Researcher: The target is a rhodanese domain-containing protein from Obtectomera.

Target sequence: MSILRTIIRKYSKMADPARVVKFYDMLKYIHEPTKVIIDVRNPDEFKEGNIPTSKNIPVGVIREALSMTEEVFKKTYLNEKPLESAEIIFYCKSGKRATVALEHALELGYSKSKVYIGSYDDWSTH

Starting minibinder sequence: SESFRKGLAALYLFAKGVFSEEQFQKVLSLIEEAAKSGGEAEGLEDVVHLIIYFLEPEHLQIFYSAMEKVDENTSYEEIEKIVKEAVKKIKQ

The predicted pose of the binder on its target:
């Protein structure tokens, strides 16, 4: 039983080259209305600072949120539910929670979803 | 555990071979922290995450392929060989 191999298999599925977003990609994406940026940190983290245009949906409820009907989602989050074809970019503090959120989104059919691997720690230091 | 120690060794050698001194020192700091903590899987994951953060996307598959070859039965000599091959691929 390899601890390292288990970790690597998790990340190779979720953070493959096509799904990894870097800081300079994020700089472009905050100006693109088709990009859906979701902060999966808890609300007090979001209040203290966040990436422009992002919406807060904590990782613990992301599966439930993306499984809602469009009507319930809009009432709950006061925003349109992302289409399954949407390019959703998840971030959190360090990228770990965002990787979990990405897994949930992929299982629900959001196949264009990505992760900003450096997340807010990276954003806030630039 | 032996799985943990060999995992850390592989990550150390990879980071040393690939990254700038500044990046390597950041990875080394996490390796040292992981070695002190009781949370072996969590500590290894922190190091893996930082390495993925520093790597260029086109080098990720080389990293993943190399690390998958390492387990508690892999000798330290073989770990060094595996990692040197991966570093060579990244730097060519």
């Amino acid at each position: 039983m390899s601890i390292l191999r288990t970790i690597i298999r998790k990340y190779s599925k979720m953070a493959d080259p096509a799904r990894v977003v870097k800081f300079y990609d994020m700089l472009k994406y905050i100006h693109e209305p088709t990009k859906v940026i979701i902060d999966v940190r808890n609300p007090d983290e979001f209040k203290e600072g966040n990436i422009p245009t992002s919406k807060n949906i904590p990782v613990g409820v992301i599966r439930e949120a993306l499984s809602m009907t469009e009507e319930v989602f809009k009432k709950t989050y006061l925003n349109e539910k992302p289409l399954e074809s949407a390019e959703i970019i998840f971030y959190c503090k360090s990228g770990k929670r965002a990787t979990v959120a990405l897994e949930h989104a992929l299982e629900l059919g959001y196949s264009k979803s990505k992760v900003y691997i450096g997340s807010y720690d990276d954003w806030s230091t630039h | 555990s032996e799985s943990f120690r060999k995992g850390l060794a592989a990550l150390y050698l990879f980071a040393k071979g690939v990254f700038s001194e500044e990046q390597f020192q950041k990875v080394l700091s996490l390796i040292e922290e992981a070695a002190k903590s009781g949370g072996e899987a969590e500590g290894l994951e922190d190091v893996v995450h930082l390495i993925i953060y520093f790597l260029e996307p086109e080098h990720l598959q080389i990293f993943y392929s190399a690390m998958e070859k390492v387990d508690e039965n892999t000798s330290y000599e073989e770990i060094e060989k595996i990692v040197k091959e991966a570093v060579k691929k990244i730097k060519q």

Modeller: All structures and outcomes here are computed rather than measured, with each change judged from its predicted interface.

Researcher: What does E72Q do, in the loop after the binder's helix 4?

Modeller: It is predicted to be neutral. The glutamate hydrogen-bonds to the backbone of target M1, whereas glutamine only grazes target S2. That bond at the tip of the target chain seems to be worth little, and E72 stays.

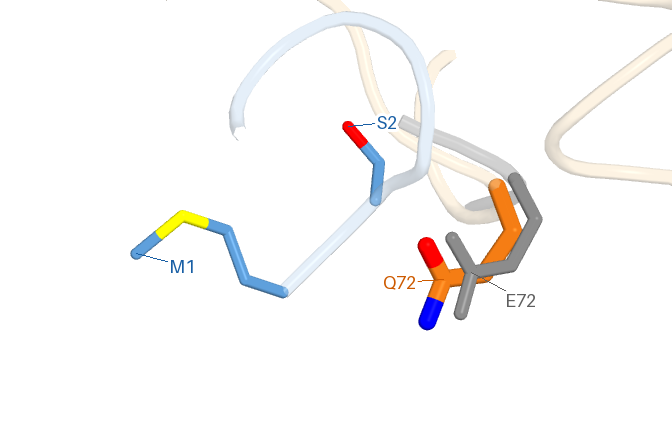
E72Q beside target M1 and S2, with the old side chain in gray, the new one in orange and target residues in blue. Only one of the repeated predictions is pictured each time, with dashes for its possible hydrogen bonds; a bond that most other predictions lack is treated as absent in the text.

Researcher: And E68M, in helix 4?

Modeller: Predicted affinity is about the same. Methionine gives up a salt bridge to target R9 but lies against target R5, keeping the contact with I8 and the backbone hydrogen bond to R5. The added packing may offset the lost charge pair. The starting sequence remains the best design so far.

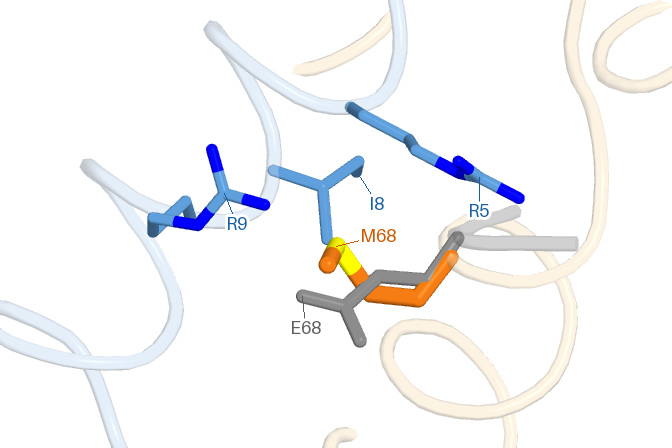
E68M with target R5, I8 and R9.

Researcher: What about Y64F, in the same helix?

Modeller: This mutant is predicted to bind more tightly and becomes the best design so far. Removing the hydroxyl ends a hydrogen bond to the backbone of target A15, but the ring now rests against A15 as well as I8, Y11 and S12. Nearby, binder L60 shifts from target P17 to M14, and binder P57 and Q61 reach target V20 and A15 respectively, while binder H49 and I52 lose touch with target I117. This largely nonpolar patch probably suits a side chain with no polar group to bury.

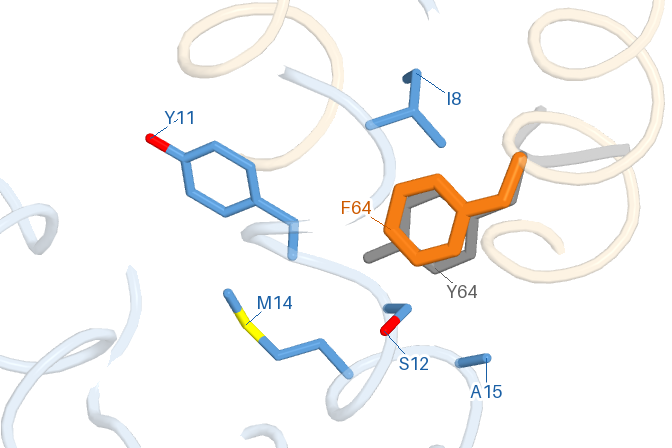
Y64F among target I8, Y11, S12, M14 and A15.

Researcher: With F64 in place, how does H49P+E58K+E68M fare?

Modeller: The combination is expected to reduce affinity and is dropped. In helix 3, binder H49 hydrogen-bonds to the backbone of target S94 and touches G95 and K96; proline trades all that for target Y11. Binder E45 also loses its hold on Y11. Lysine at 58 gives up only a faint contact with target P17, and M68 keeps packing but loses salt bridges to target R5 and R9. Proline, which disrupts helical hydrogen bonding, is the likeliest cause, though it is not isolated here.

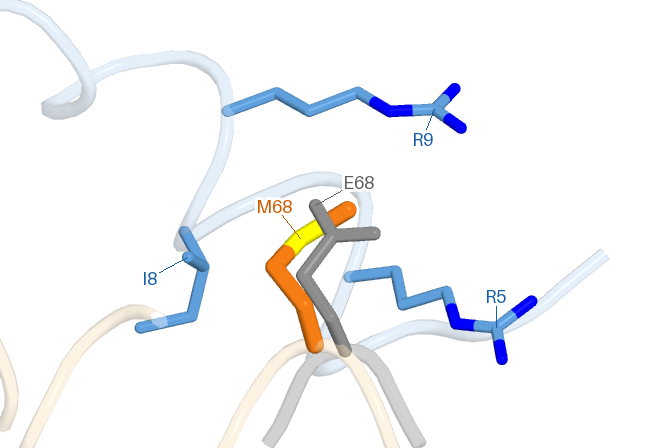
The E68M change of this mutant, with target R5, I8 and R9.

Researcher: How about Q25N+Q61H+E68M?

Modeller: That set is expected to enhance affinity, and all three changes join F64. Binder N25, in helix 2, makes no lasting contact, and H61 touches target A15 as the glutamine did. M68 exchanges the salt bridges for a nonpolar fit along target R5, I8 and R9, plausible because arginine has a hydrocarbon stem. Binder F64 also gains target M14, and binder D71 settles against target R5. Since E68M alone was neutral in the starting sequence, no single change can take the credit.

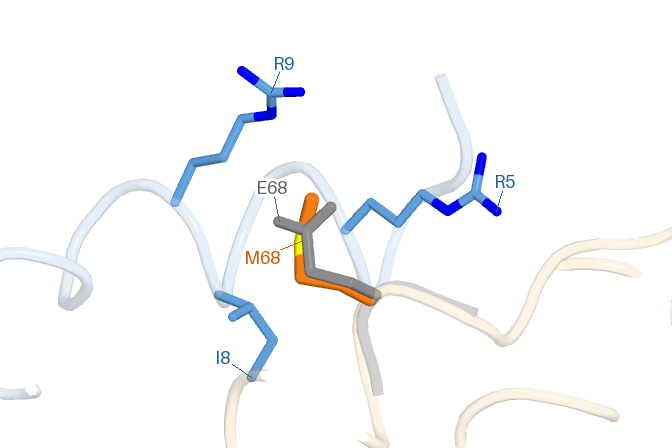
E68M, one of this mutant's changes, beside target R5, I8 and R9.

Researcher: What happens with L44P+E45Y+L60D, across helices 3 and 4?

Modeller: It is predicted to be severely damaging and is discarded. No reliable bound arrangement emerges, so only the old contacts can guide us. Binder L44 covers target I3, L4 and I7; binder E45 pairs with target K10 and hydrogen-bonds to Y11; binder L60 meets target M14. A proline within a helix, a lost salt bridge and a charge facing methionine could each contribute.

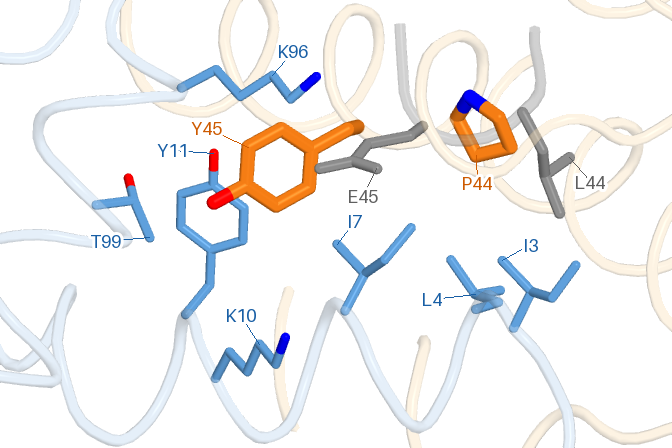
E45Y and L44P with target I3, L4, I7, K10, Y11, K96 and T99.

Researcher: And L11I+M68Q+V70D?

Modeller: Weaker binding is predicted, so none is kept. Binder I11, in helix 1, still touches target L4, and binder D70 retains the valine's contact with L4 and backbone bond to target S2. The clearest difference is at 68, where glutamine holds only target I8 and lets go of R5 and R9. Binder D71 loses its salt bridge to R5 too, and binder V48 loses I8. A looser grip around R5 may explain the result, though the changes act together.

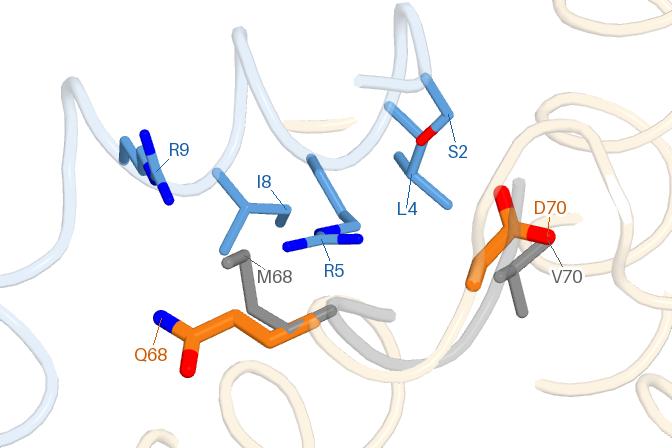
M68Q and V70D near target S2, L4, R5, I8 and R9.

Researcher: What does F4W do in helix 1?

Modeller: It is predicted to be tolerated, without gain, so F4 stays. The larger ring makes fuller contact with target I3, which phenylalanine only skims, but binder S3 stops packing there. One contact appears to replace another.

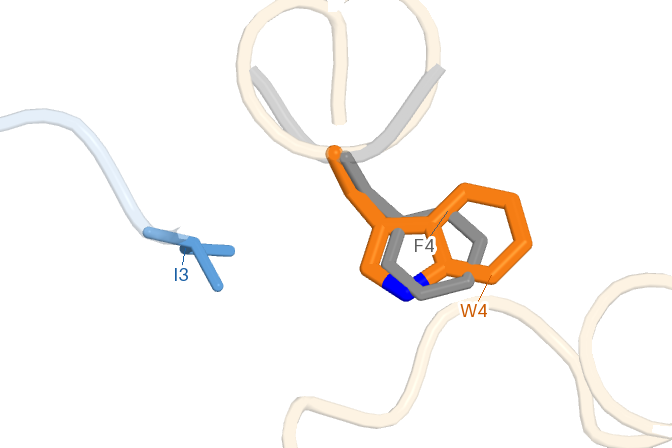
F4W next to target I3.

Researcher: What about H49M, in helix 3?

Modeller: This change is predicted to be beneficial and enters the best design so far. Methionine forfeits the histidine's hydrogen bond to the backbone of target S94, keeps G95 and K96, and adds Y11. Binder E45 also comes to lie against target K96. A flexible, nonpolar side chain seems well suited to spanning the gap between the tyrosine ring and the lysine's hydrocarbon stem.

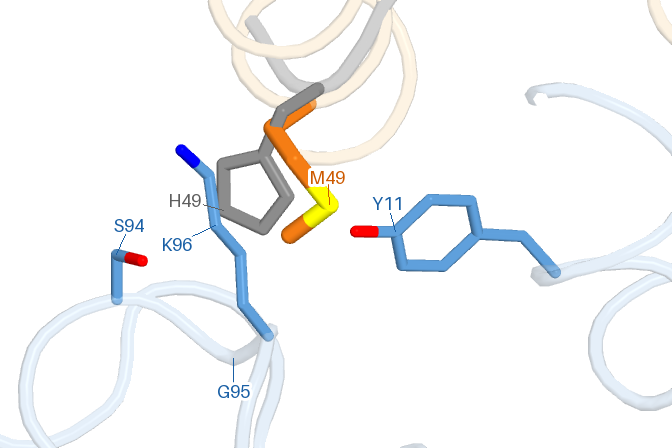
H49M with target Y11, S94, G95 and K96.

Researcher: And E58N, in helix 4?

Modeller: No real change in affinity is expected, and E58 is retained. Both side chains merely brush target P17, which suggests that this position contributes little to the interface.

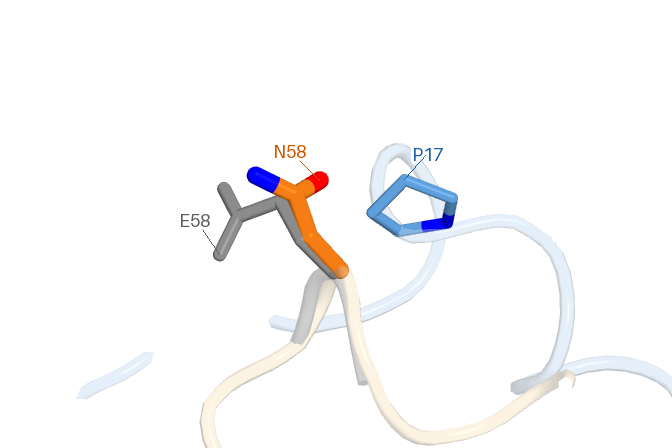
E58N beside target P17.

Researcher: How does G7L+V48K+I52V come out?

Modeller: It is predicted to bind far more weakly and is set aside, with no dependable placement on the target. Binder V48 normally nestles against target I7 and I8, and binder I52 against target Y11 and I117. Lysine would bring a charge into that hydrophobic patch, and valine would shorten the reach from 52. Leucine might also crowd the spot where binder G7 approaches target L4. Their shares cannot be separated.

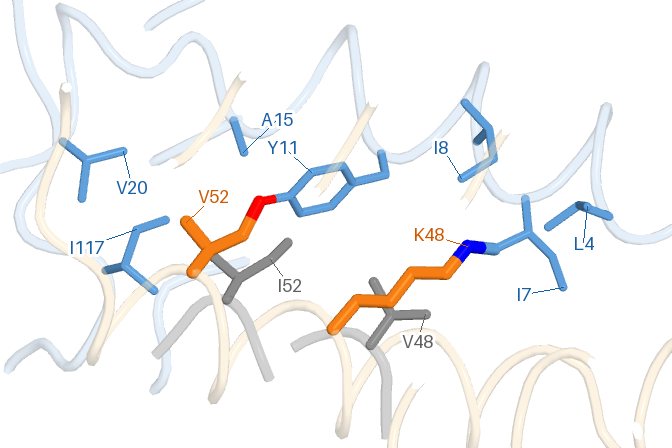
I52V and V48K with target L4, I7, I8, Y11, A15, V20 and I117.

Researcher: What about S3Q+P57A+F64M?

Modeller: Together they are predicted to be neutral, and they are not adopted. Binder Q3 keeps the hydrogen bond to the backbone of target I3 and adds contact with S2. Binder A57 holds target P17 and V20 but loses K22. Methionine at 64 covers the same target residues as phenylalanine except S12. This hints that nonpolar bulk matters more there than aromaticity, although gains and losses could be cancelling.

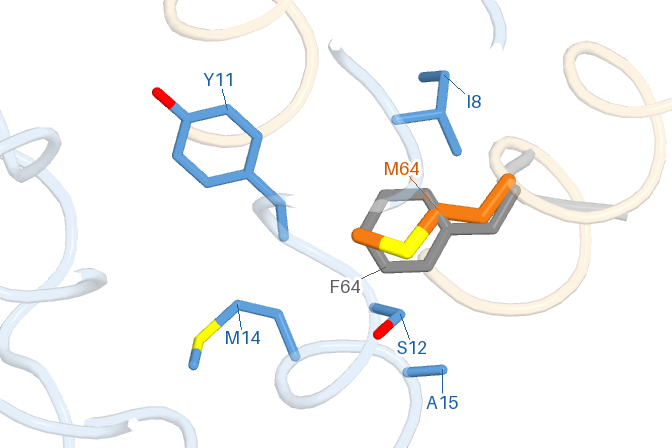
F64M among target I8, Y11, S12, M14 and A15.

Researcher: And F4M+E45L+D46Q?

Modeller: This mutant is expected to reduce affinity sharply, so it goes no further. Leucine at 45 preserves the packing against target I7, Y11 and K96, but cannot form the salt bridge to K10 or the hydrogen bond to Y11. Glutamine at 46 loses the salt bridge to K96, and a new one from binder E42 apparently does not compensate. Binder V48 and I52 also slip off target I8 and Y11. Binder position 4 remains marginal, so I suspect the removal of two acids facing the target's lysines.

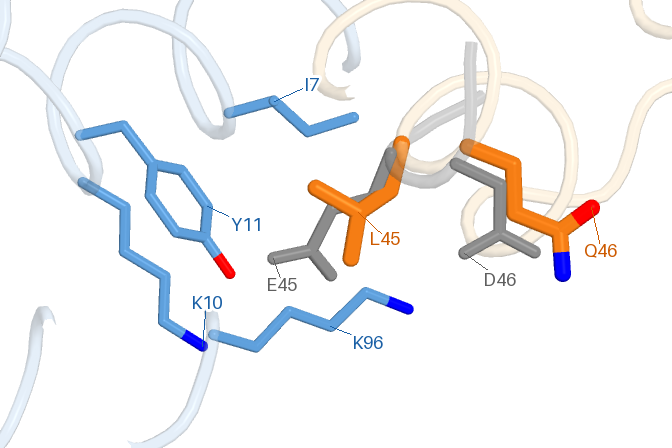
E45L and D46Q with target I7, K10, Y11 and K96.

Researcher: What does M49E do?

Modeller: It is predicted to be deleterious, and M49 stays. Glutamate gains a salt bridge to target K96 and hydrogen bonds to S94 and the backbone of G95 and K96, yet loses Y11. The cost of stripping water from a carboxylate, together with that lost packing, may outweigh the new bonds.

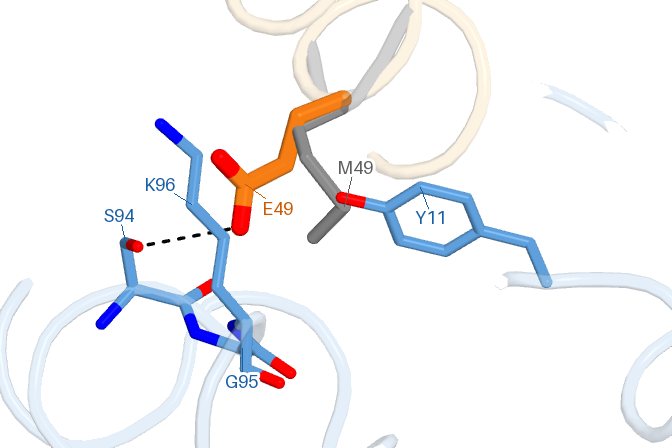
M49E with target Y11, S94, G95 and K96.

Researcher: How about L11D, in helix 1?

Modeller: The prediction is that it is tolerated, with no advantage, so L11 remains. Leucine leans on target L4, while aspartate scarcely reaches it. The contact may be dispensable because binder L44, M67 and V70 also surround L4.

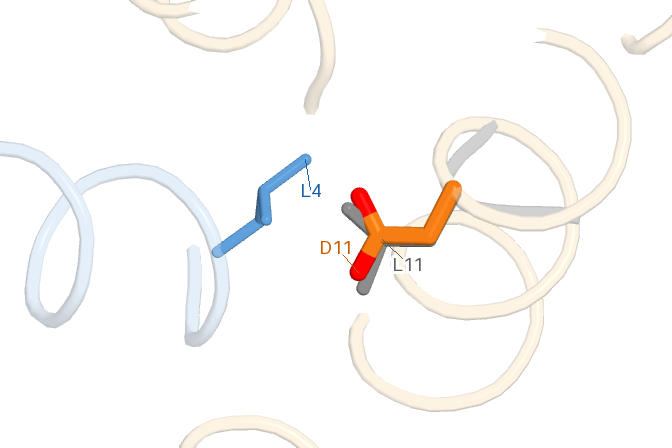
L11D beside target L4.

Researcher: And V70T, in the loop after helix 4?

Modeller: Modelled affinity holds about level, and valine is kept. With threonine, the backbone hydrogen bond moves from target S2 to R5, contact with target L4 disappears, and binder D71 packs less against R5. The loop seems able to sit in more than one comparable way.

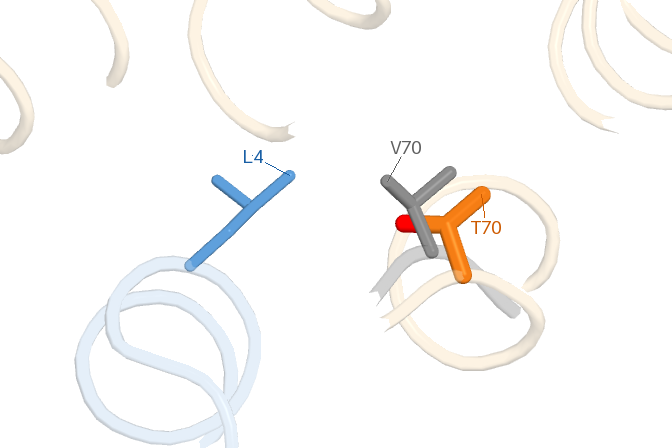
V70T near target L4.

Researcher: What about E42R, in helix 3?

Modeller: The charge reversal is predicted to be neutral and is not carried forward. Glutamate hardly meets target K96, and arginine puts a positive charge near it. The contacts don't show why that goes unpenalized; exposure to water may soften the repulsion.

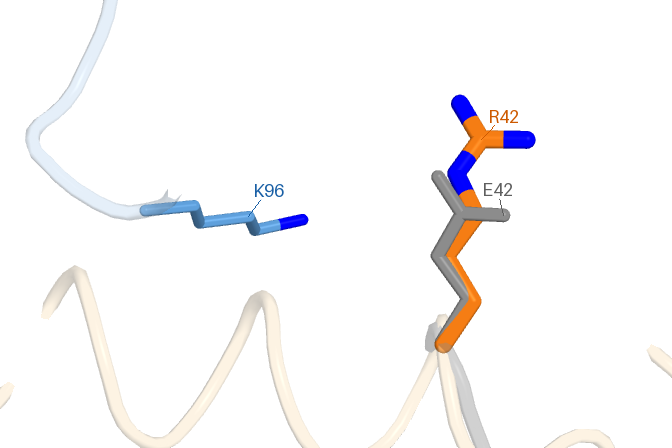
E42R next to target K96.

Researcher: How does A41V+D46E+M49Q fare, all in helix 3?

Modeller: It is predicted to bind more weakly, leaving the best design so far unchanged. Binder V41 fits closer to target I3 and I7 than alanine does, and binder E46 preserves the salt bridge to target K96. However, glutamine at 49 keeps target Y11 and K96 but loses G95, and binder L44 loses target L4. A polar amide may suit position 49 less than methionine, though the other changes could share the blame.

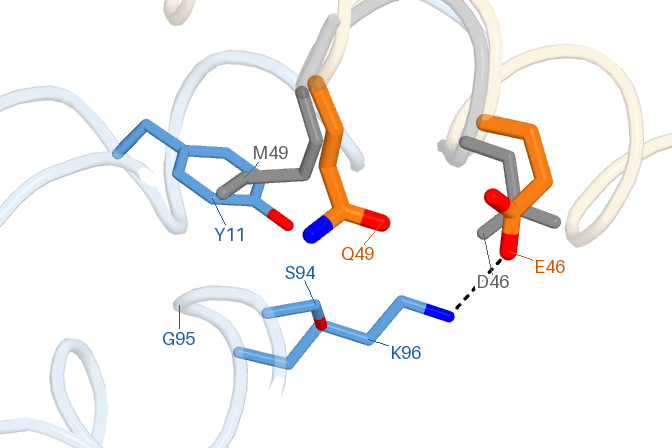
M49Q and D46E with target Y11, S94, G95 and K96.

Researcher: And I52L?

Modeller: This swap is predicted to be neutral, so I52 stays. Leucine maintains contact with target Y11 but not I117, suggesting that I117 is not an essential partner for this position.

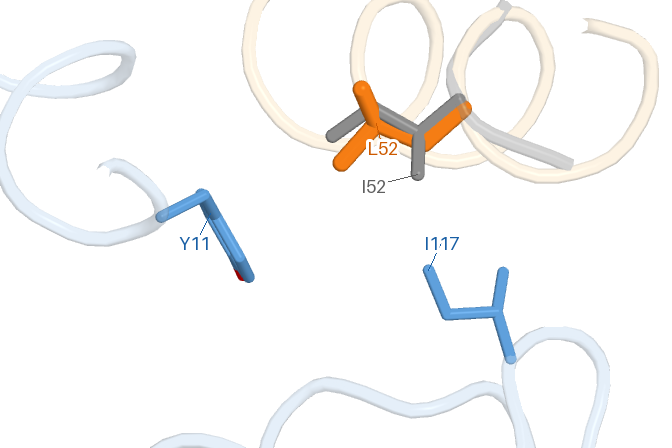
I52L beside target Y11 and I117.

Researcher: Which design is best overall?

Modeller: The one carrying Q25N+H49M+Q61H+Y64F+E68M, which is predicted to bind far more tightly than the starting minibinder.

Final sequence: SESFRKGLAALYLFAKGVFSEEQFNKVLSLIEEAAKSGGEAEGLEDVVMLIIYFLEPEHLHIFFSAMMKVDENTSYEEIEKIVKEAVKKIKQ

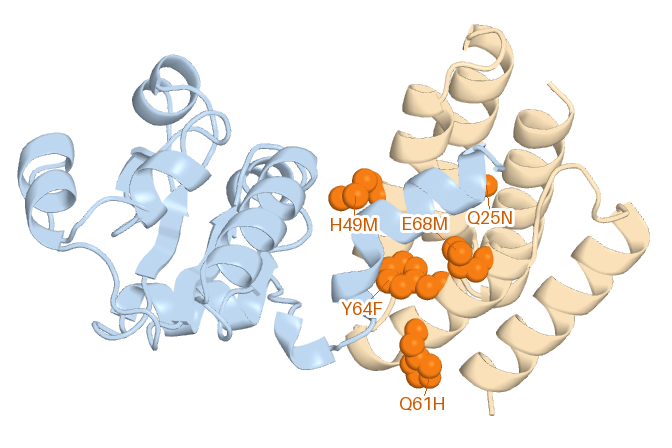
The whole final complex, with the target in pale blue, the binder in pale orange and side chains that differ from the start as orange spheres.

Researcher: What does this target want from a binder?

Modeller: The predictions favor a hydrophobic face on helices 3 and 4, where binder L44, V48, I52, L60, F63, F64 and M67 cover target I3, L4, I7, I8, Y11 and M14. The clearest gains come from nonpolar side chains at binder positions 49 and 64, methionine and phenylalanine, even at the price of hydrogen bonds. Methionine also fits at 68, though its own benefit is unproven.

Beside that face, they favor acids at binder 45 and 46, opposite target K10 and K96. Binder Y53 hydrogen-bonds to target D122 and binder D71 pairs with target R5, but neither is varied here. Binder positions 4, 11, 42, 58, 70 and 72 look permissive. The things to avoid are glutamate at 49 and, judging from combined changes only, prolines in helix 3, charges at 48 or 60, glutamine at 49 or 68, and losing both acids at 45 and 46.